A surface that mixes exposed carboxylates with small hydrophobic patches poses a double problem: a binder must replace the water it strips from the acidic groups while fitting nonpolar side chains between them. The site considered here, on a YozE SAM-like domain-containing protein from Lentilactobacillus, is such a surface, and the binder is a nanobody. All structures and binding outcomes described are computed predictions, not measurements.

The target sequence is: MDFYNWLMRFKDVSLPIGDLARDAKSDRSFPKGNLDWETLEKYIKSVNPQNPELEIVRNAFNYYLAEKSR

The starting nanobody is: EVQLVESGGGLVQPGGSLTLSCAASGSISGYGRMAWYRQAPGKKRELVAGITTSRYTYYMDSVKGRFTISRDNAKNSVYLQMNSLRAEDTAVYYCAARKSFLTNDWYWGQGTLVTVSS

A model of the two together, with the target as the first chain:
């Protein structure tokens, strides 16, 4: 399961990861498929260079990697 | 397309309080990010505080513990409670909205002036 599809599990959650999931769902250009953090970070910065919420994205990706490694 | 109108600015003494309000022309529930920015003379516009649909909030360091952002989706409004005001808080304050942190489609109000002076 890739990060995008994993993230969609949270689209109805009233927490910061849910805010991210809903935003990613509405973005047709959001990266799909197997990706690393560096690629995701580069994408986020390309659409929002002064992103105050990048840590929310990093935390979500770290949870995804931890779950995927089990 | 949302239109935003700020109010509540004015002259206040150091240590005083003000509440800024931002009234939207339509529903803000579809705007996943609401924020307050400010711009002092000769300075770049800076993020003061932001709030998400889940009501997660973030603040610039210099206002943490003094300012509180909130949103009321039923009233299509966003607020900034400003306490313990200082001279350096003097600026034009802008309400801002965008649908997502993944877009550059910001909608801005006209601004409201806050002057903190003895």
């Amino acid at each position: 399961m890739d990060f995008y599809n994993w993230l969609m599990r949270f689209k109805d959650v009233s927490l910061p990861i849910g805010d991210l999931a809903r935003d990613a769902k509405s973005d047709r250009s959001f990266p799909k498929g197997n990706l690393d953090w560096e690629t995701l970070e580069k994408y986020i910065k390309s659409v929002n260079p002064q992103n105050p919420e990048l840590e929310i994205v990093r935390n979500a990706f770290n949870y995804y990697l931890a779950e995927k490694s089990r | 397309e949302v239109q935003l109108v700020e109010s509540g600015g004015g002259l206040v003494q150091p240590g005083g309080s003000l509440t800024l309000s931002c009234a939207a022309s339509g529903s803000i529930s579809g705007y996943g990010r609401m924020a307050w920015y400010r711009q002092a003379p000769g300075k770049k516009r800076e993020l003061v505080a932001g709030i998400t649909t889940s009501r997660y909030t973030y603040y610039m360091d210099s206002v943490k513990g003094r300012f509180t952002i909130s949103r009321d989706n039923a009233k299509n409004s966003v607020y900034l409670q400003m306490n313990s005001l200082r001279a350096e808080d003097t600026a034009v304050y802008y309400c801002a909205a965008r649908k997502s942190f993944l877009t550059n489609d910001w909608y801005w109000g006209q601004g409201t002036l806050v002057t903190v002076s003895s």

Numbering is sequential along each chain and follows no antibody scheme. Initially, Arg33 in the binder's CDR1 forms salt bridges with target Asp23 and Glu53. In CDR2, Thr52 and Ser54 hydrogen-bond to target Asp19, while Phe101 and Leu102 of CDR3 lie against a patch that includes target Leu20, Phe30 and Ile44. Substitutions are always in the binder, and each variant is built on and compared with the best design so far, called the reference.

The first variant, M34L with T53Q, is predicted to boost binding and becomes the reference. Position 34 has no stable contact before or after, and Gln53 only grazes target Asp19, as threonine did. Elsewhere, binder Phe101 exchanges packing against target Asn51 for a backbone hydrogen bond. These contacts do not clearly explain the gain.

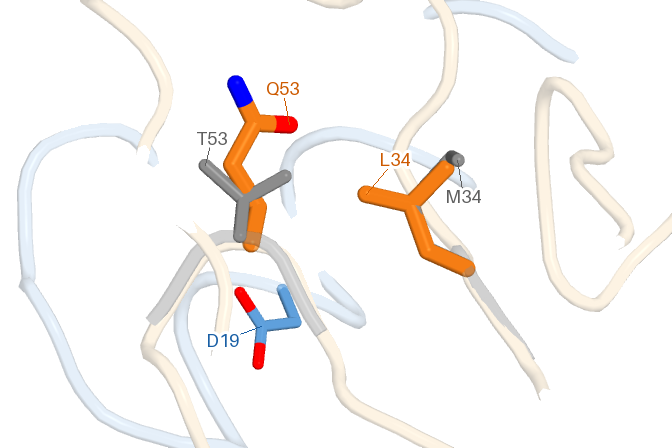
T53Q and M34L with target Asp19; old side chains are gray, new ones orange and target residues blue. These views use one predicted model apiece and draw its polar contacts as dashes; some don't hold up in repeat predictions, and the text doesn't count them.

Y56I with S100H is predicted to diminish binding sharply. In the reference, binder Tyr56 covers target Pro16 and Ile56, and Ser100 rests against target Asp23. The variant cannot be placed reliably, so a lost aromatic surface and crowding by histidine both remain possible causes.

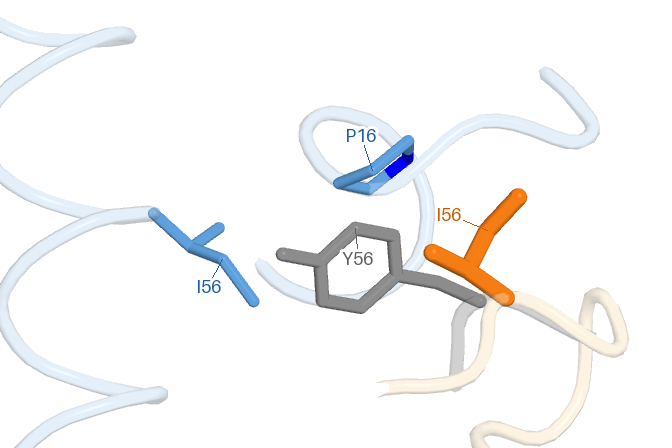
Y56I beside target Pro16 and Ile56.

R33H with T52S is predicted to be tolerated, leaving the reference unchanged. His33 replaces the salt bridges to target Asp23 and Glu53 with hydrogen bonds, and Ser52 keeps the bond to target Asp19. This suggests that neither arginine's charge nor threonine's methyl group is essential.

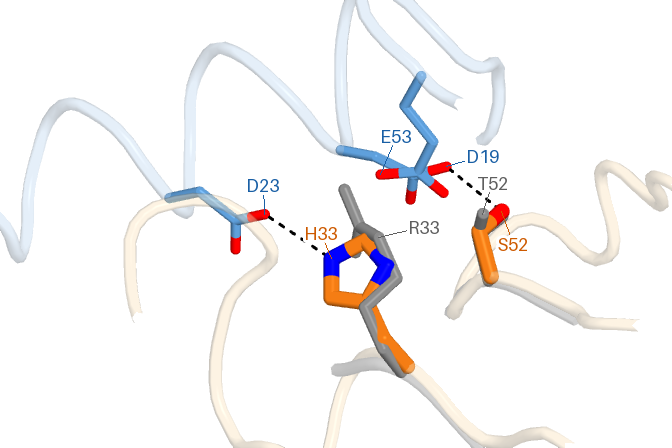
R33H and T52S with target Asp19, Asp23 and Glu53.

Combining G30I with R33H and T52S is expected neither to help nor to hurt, and the set is not retained. Position 30 makes no lasting contact as either residue. His33 here bonds only to target Asp23, while binder Tyr58 gains a hydrogen bond to target Glu53, perhaps compensating.

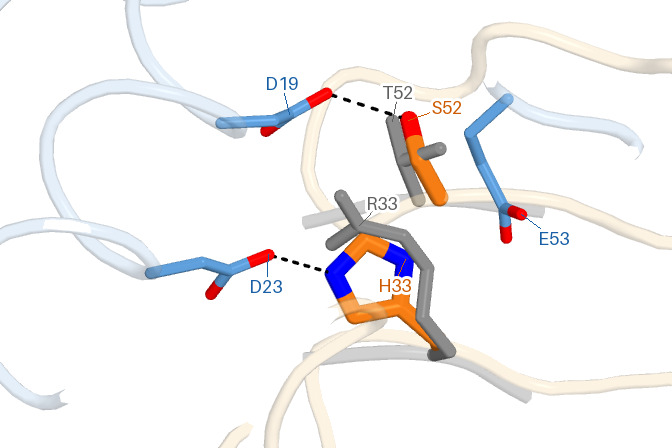
R33H and T52S in the G30I variant, with target Asp19, Asp23 and Glu53.

Q53N, K99H and F101L together are predicted to be tolerated, without displacing the reference. Positions 53 and 99 remain marginal to the interface. Leu101 preserves the backbone hydrogen bond to target Asp23 and packing against Asp23 and Ile44, but gives up the ring's contacts with target Leu20, Glu53 and Val57 and the backbone bond to Asn51. A smaller hydrophobic residue apparently suffices here.

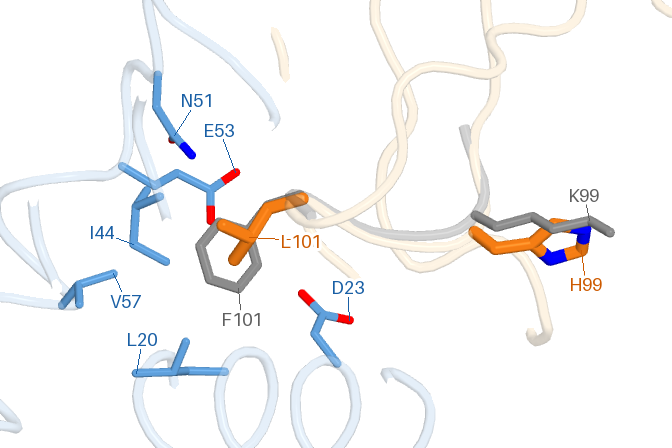
F101L and K99H with target Leu20, Asp23, Ile44, Asn51, Glu53 and Val57.

S54V with Y56F is expected to hurt binding. Ser54 ordinarily fits against target Ser14 and Leu15 and bonds to Asp19 through both backbone and side chain, while Tyr56 lies over target Pro16. Each substitution removes a hydroxyl. Serine's has an evident partner and seems the costlier loss, although no dependable model of the complex is available to confirm this.

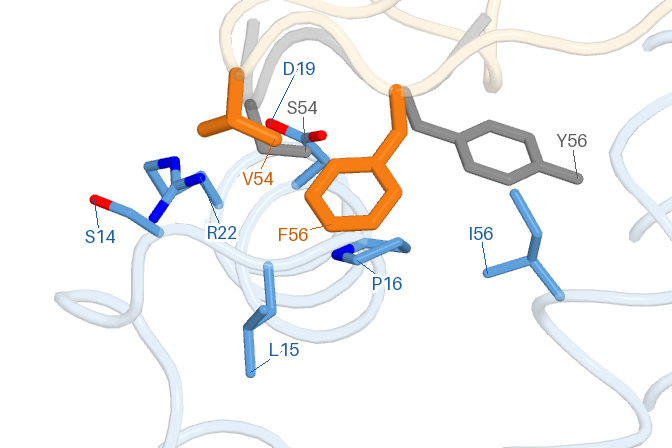
S54V and Y56F near target Ser14, Leu15, Pro16, Asp19 and Ile56.

The combination of R33Y, S54D and N104S is predicted to be severely damaging, and its binding geometry is uncertain. It removes the salt bridges of Arg33 and would put a carboxylate beside target Asp19, where repulsion is plausible. Asn104 only brushes target Val47 and Asn48 in the reference, so its replacement probably matters less.

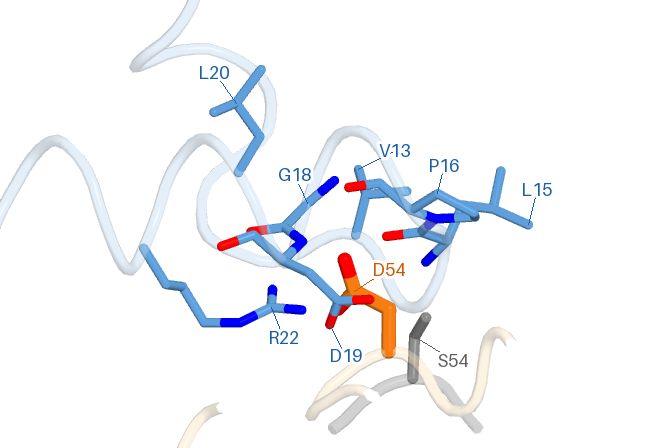
S54D laid onto the reference pose, near target Leu15, Pro16, Asp19 and Arg22.

T52R with S54K is predicted to diminish binding greatly. Positive charges might seem suited to target Asp19, but these long side chains replace the two short hydroxyl-bearing residues that bond to it. No credible complex emerges, suggesting that fit matters more here than complementary charge.

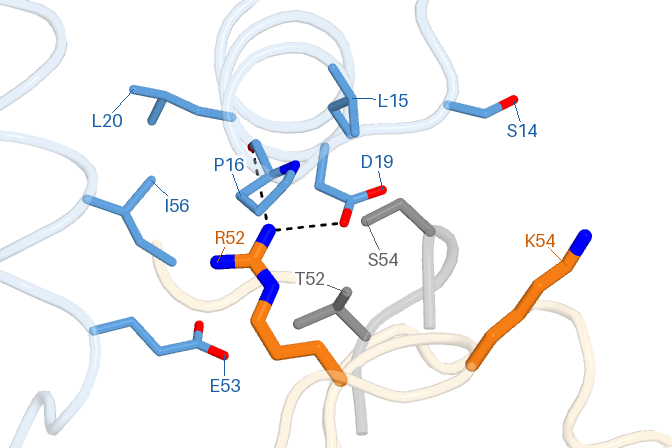
T52R and S54K with target Ser14, Leu15, Pro16, Asp19 and Glu53.

Pairing T52H with L102S is expected to hurt. The variant gives up the threonine that bonds to target Asp19 and the leucine that lies against target Asp23, Asp27 and Phe30. Its placement is unresolved, and either added bulk at 52 or lost hydrophobic surface at 102 could be responsible.

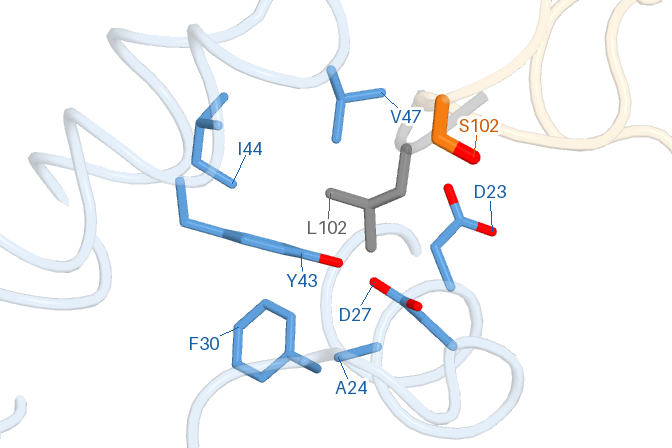
L102S laid onto the reference pose, near target Asp23, Asp27, Phe30 and Ile44.

R33H, R55G and R98I together are predicted to boost binding strongly, and all three enter the reference. His33 hydrogen-bonds to target Asp23 and packs against it and Asp19. The salt bridges from Arg33 disappear, as does that from Arg98 to target Glu53, and neither Gly55 nor Ile98 makes a stable contact. CDR3 also adjusts: Ser100 bonds to the backbone of target Asp23, Leu102 reaches target Ala24, and Phe101 trades packing on target Leu20, Asp23 and Ile44 for Pro52.

Removing three arginines can thus be favorable even against an acidic site. Since earlier variants containing R33H were neutral, the gain may depend on the other substitutions altering loop conformation, but no variant isolates their effects.

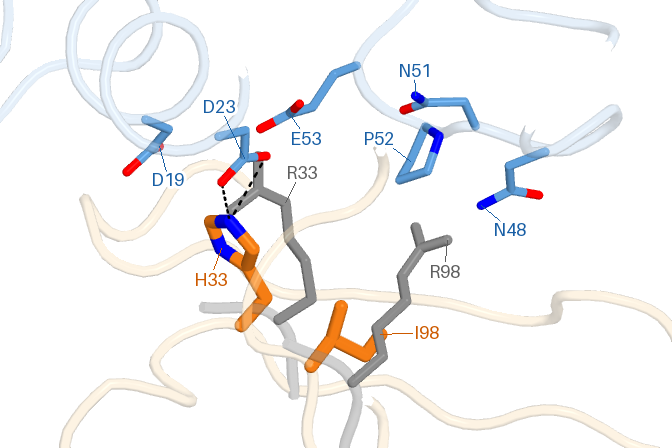
R33H and R98I with target Asp19, Asp23, Pro52 and Glu53.

Against this reference, T52I, Y58L and K99V are predicted to be highly damaging. Isoleucine cannot supply threonine's hydrogen bond to target Asp19, and leucine lacks the ring that Tyr58 lays on target Pro52, whereas Lys99 had scarcely met the target. The first two changes are the likelier causes, though the complex cannot be modelled with confidence.

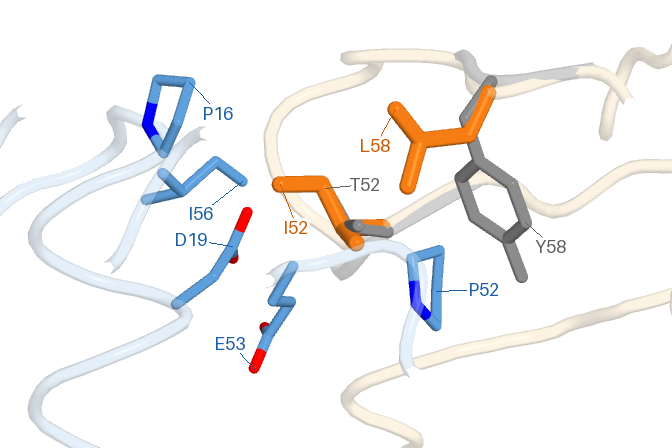
Y58L and T52I laid onto the reference pose, with target Asp19, Pro52 and Glu53.

A variant carrying H33R, T52S and Q53T is expected to hurt binding considerably. Arg33 regains its salt bridges to target Asp23 and Glu53, yet binder Ser100 and Phe101 both lose hydrogen bonds to Asp23. Ser52 still bonds to target Asp19, and position 53 loses only glancing contacts. Arginine may therefore disturb the seating of CDR3 in this background.

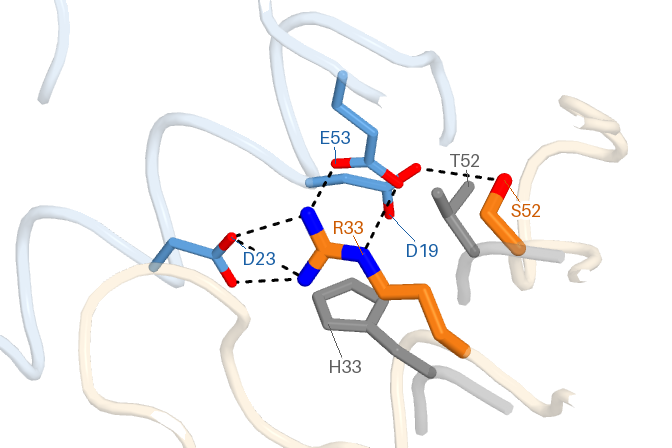
H33R and T52S with target Asp19, Asp23 and Glu53.

T52N with S54Q is predicted to diminish binding steeply, and yields no well-defined complex. Both amides can donate hydrogen bonds, but they extend farther than the hydroxyls that engage target Asp19. Polarity alone seems insufficient without the appropriate reach.

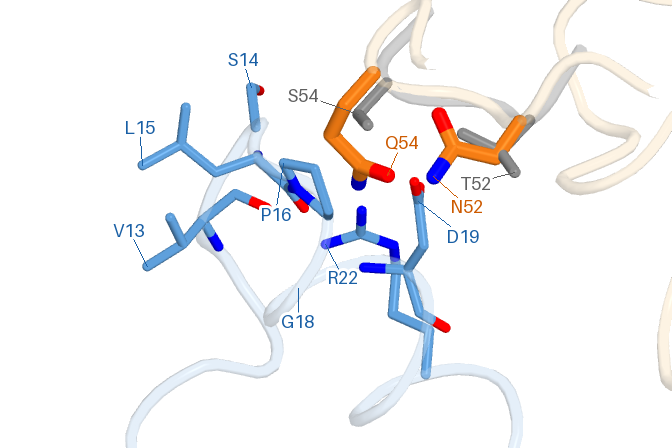
S54Q and T52N laid onto the reference pose, near target Ser14, Leu15 and Asp19.

Together, T52Q, S54W and F101I are predicted to be very damaging. Both hydroxyls facing target Asp19 are lost, along with the ring that contacts target Asn51, Pro52 and Glu53. The new arrangement is uncertain, but the earlier tolerance of Leu101 points tentatively to the CDR2 changes.

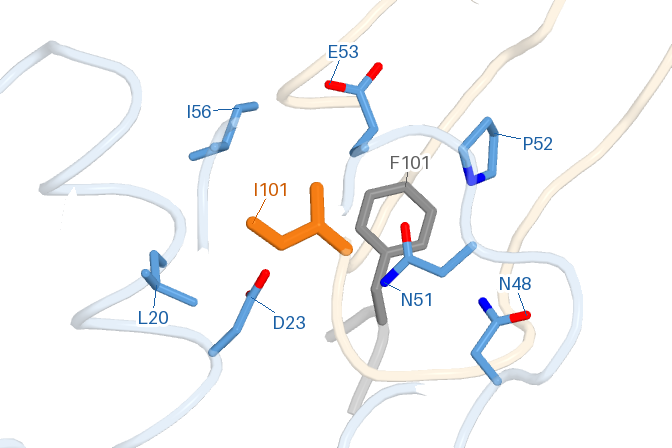
F101I with target Asp23, Asn51, Pro52 and Glu53.

H33R with S54L is expected to hurt substantially. The nanobody shifts, with Arg33 bridging target Asp19 and Asp23, and Leu54 lying against target Ser14 and Arg22. Positions 52 and 54 no longer hydrogen-bond to Asp19, and binder Tyr56 and Tyr58 lose their packing on target Ile56 and Pro52, respectively. New contacts from binder Tyr37 to target Pro52 and Glu53 apparently cannot compensate.

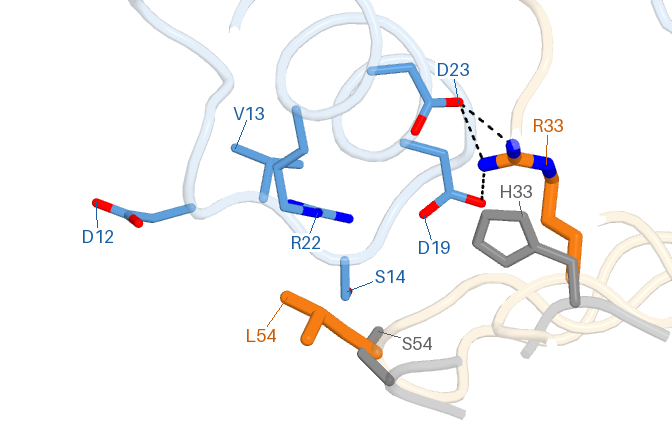
S54L and H33R, with the reference binder laid onto the variant's pose, near target Ser14, Asp19, Arg22 and Asp23.

Y58W with F101R is predicted to diminish binding markedly. Both original rings rest on target Pro52, whose nonpolar ring suits an aromatic partner. A larger indole could crowd this region, and arginine could be costly to bury, but without a trustworthy structure both explanations are conjecture.

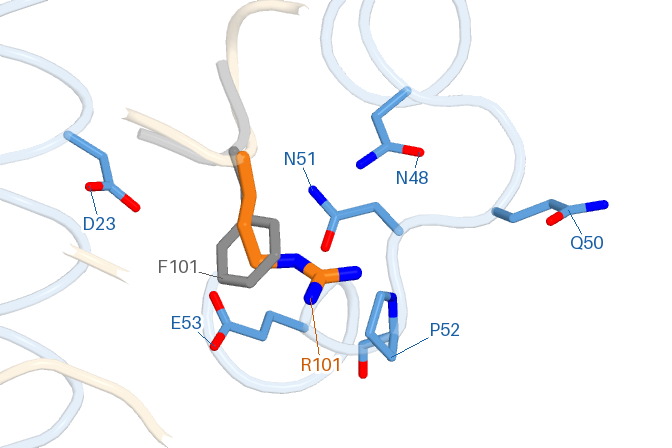
F101R with target Asp23, Asn48, Asn51, Pro52 and Glu53.

The set S54Y, L102A and W106Y is predicted to be severely damaging, with no settled orientation on the target. Tyrosine is probably too large for the serine's place beside target Asp19, and alanine is unlikely to span target Asp23, Ala24, Asp27 and Phe30 as leucine does. Trp106 had only skimmed target Asn48.

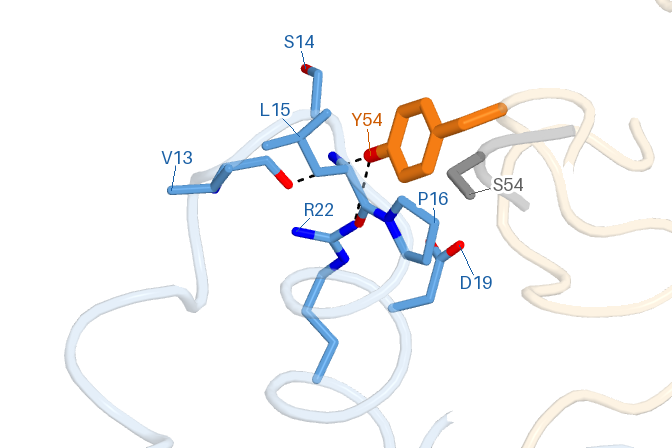
S54Y near target Ser14, Leu15, Pro16, Asp19 and Arg22.

T52S with N104T is predicted to be advantageous, and both are carried forward. Ser52 keeps the hydrogen bond to target Asp19 and now packs against it, while His33 ceases to. Position 104 has no stable contact either way, but binder Arg45 gains a backbone hydrogen bond to target Gln50. Serine may allow a closer fit, although earlier variants containing it brought no gain and Thr104 may contribute indirectly.

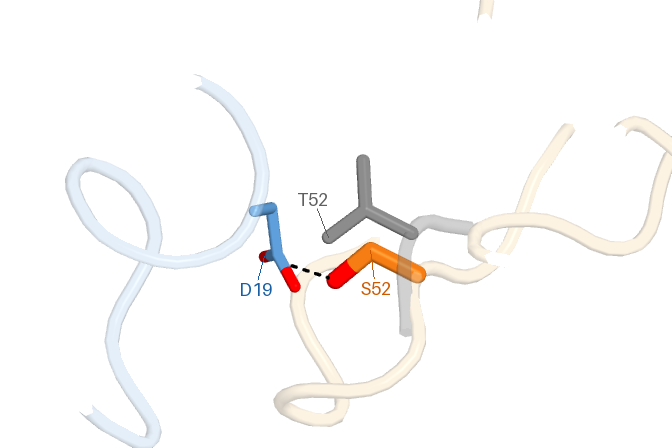
T52S beside target Asp19.

S54L with Y58N is expected to hurt binding badly. It removes a hydroxyl that bonds to target Asp19 and the ring that covers target Pro52 and Glu53. The variant has no reliable placement, consistent with weakening two separate parts of the interface at once.

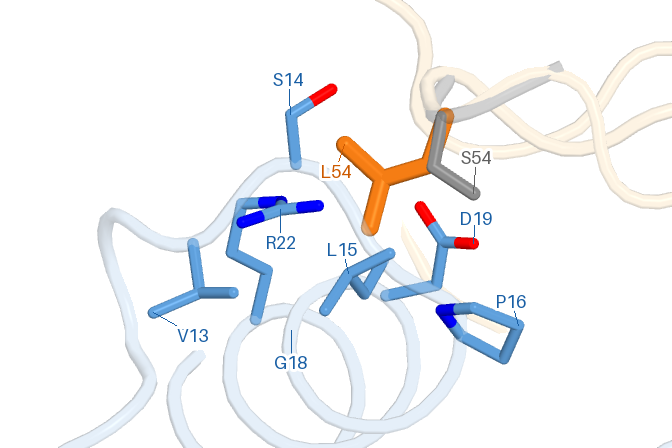
S54L laid onto the reference pose, near target Ser14, Leu15, Asp19 and Arg22.

The best design overall is therefore the variant that introduced T52S and N104T, which also carries R33H, M34L, T53Q, R55G and R98I. It is predicted to bind far better than the starting nanobody, and its interface is modelled with confidence.

Its sequence is: EVQLVESGGGLVQPGGSLTLSCAASGSISGYGHLAWYRQAPGKKRELVAGISQSGYTYYMDSVKGRFTISRDNAKNSVYLQMNSLRAEDTAVYYCAAIKSFLTTDWYWGQGTLVTVSS

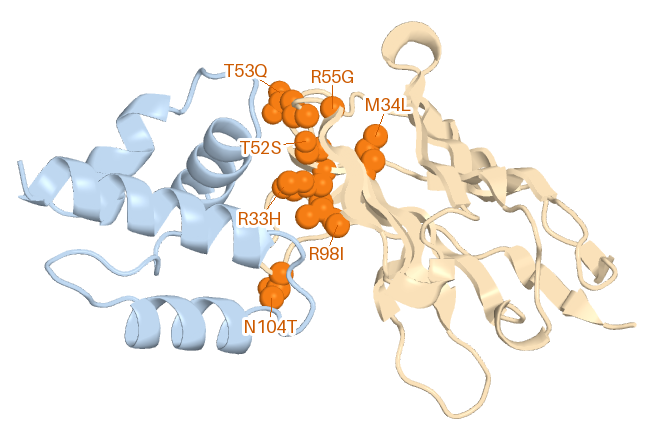
The final complex, with the target pale blue, the binder pale orange and side chains that differ from the start as orange spheres.

For this target, the predictions favor compact hydrogen-bonding groups at the central carboxylates, surrounded by aromatic and aliphatic packing. Target Asp19 is best served by serine or threonine at binder position 52 and serine at 54. Every variant with another residue at either position fares worse, although each carries more than one substitution. Target Asp23 is held by binder His33, Ser100 and the backbone of Phe101. Around these, the favored binder keeps Tyr56 over target Pro16 and Ile56, Tyr58 over target Pro52, a hydrophobic residue such as phenylalanine at 101, and Leu102 against target Ala24, Phe30 and Ile44.

The predictions disfavor bulky, charged or purely nonpolar side chains at 52 and 54 and, less certainly, shrinking Leu102 or replacing either tyrosine. They also discourage restoring Arg33 once Gly55 and Ile98 are present: on this acidic surface, well-placed hydrogen bonds appear to be worth more than additional salt bridges.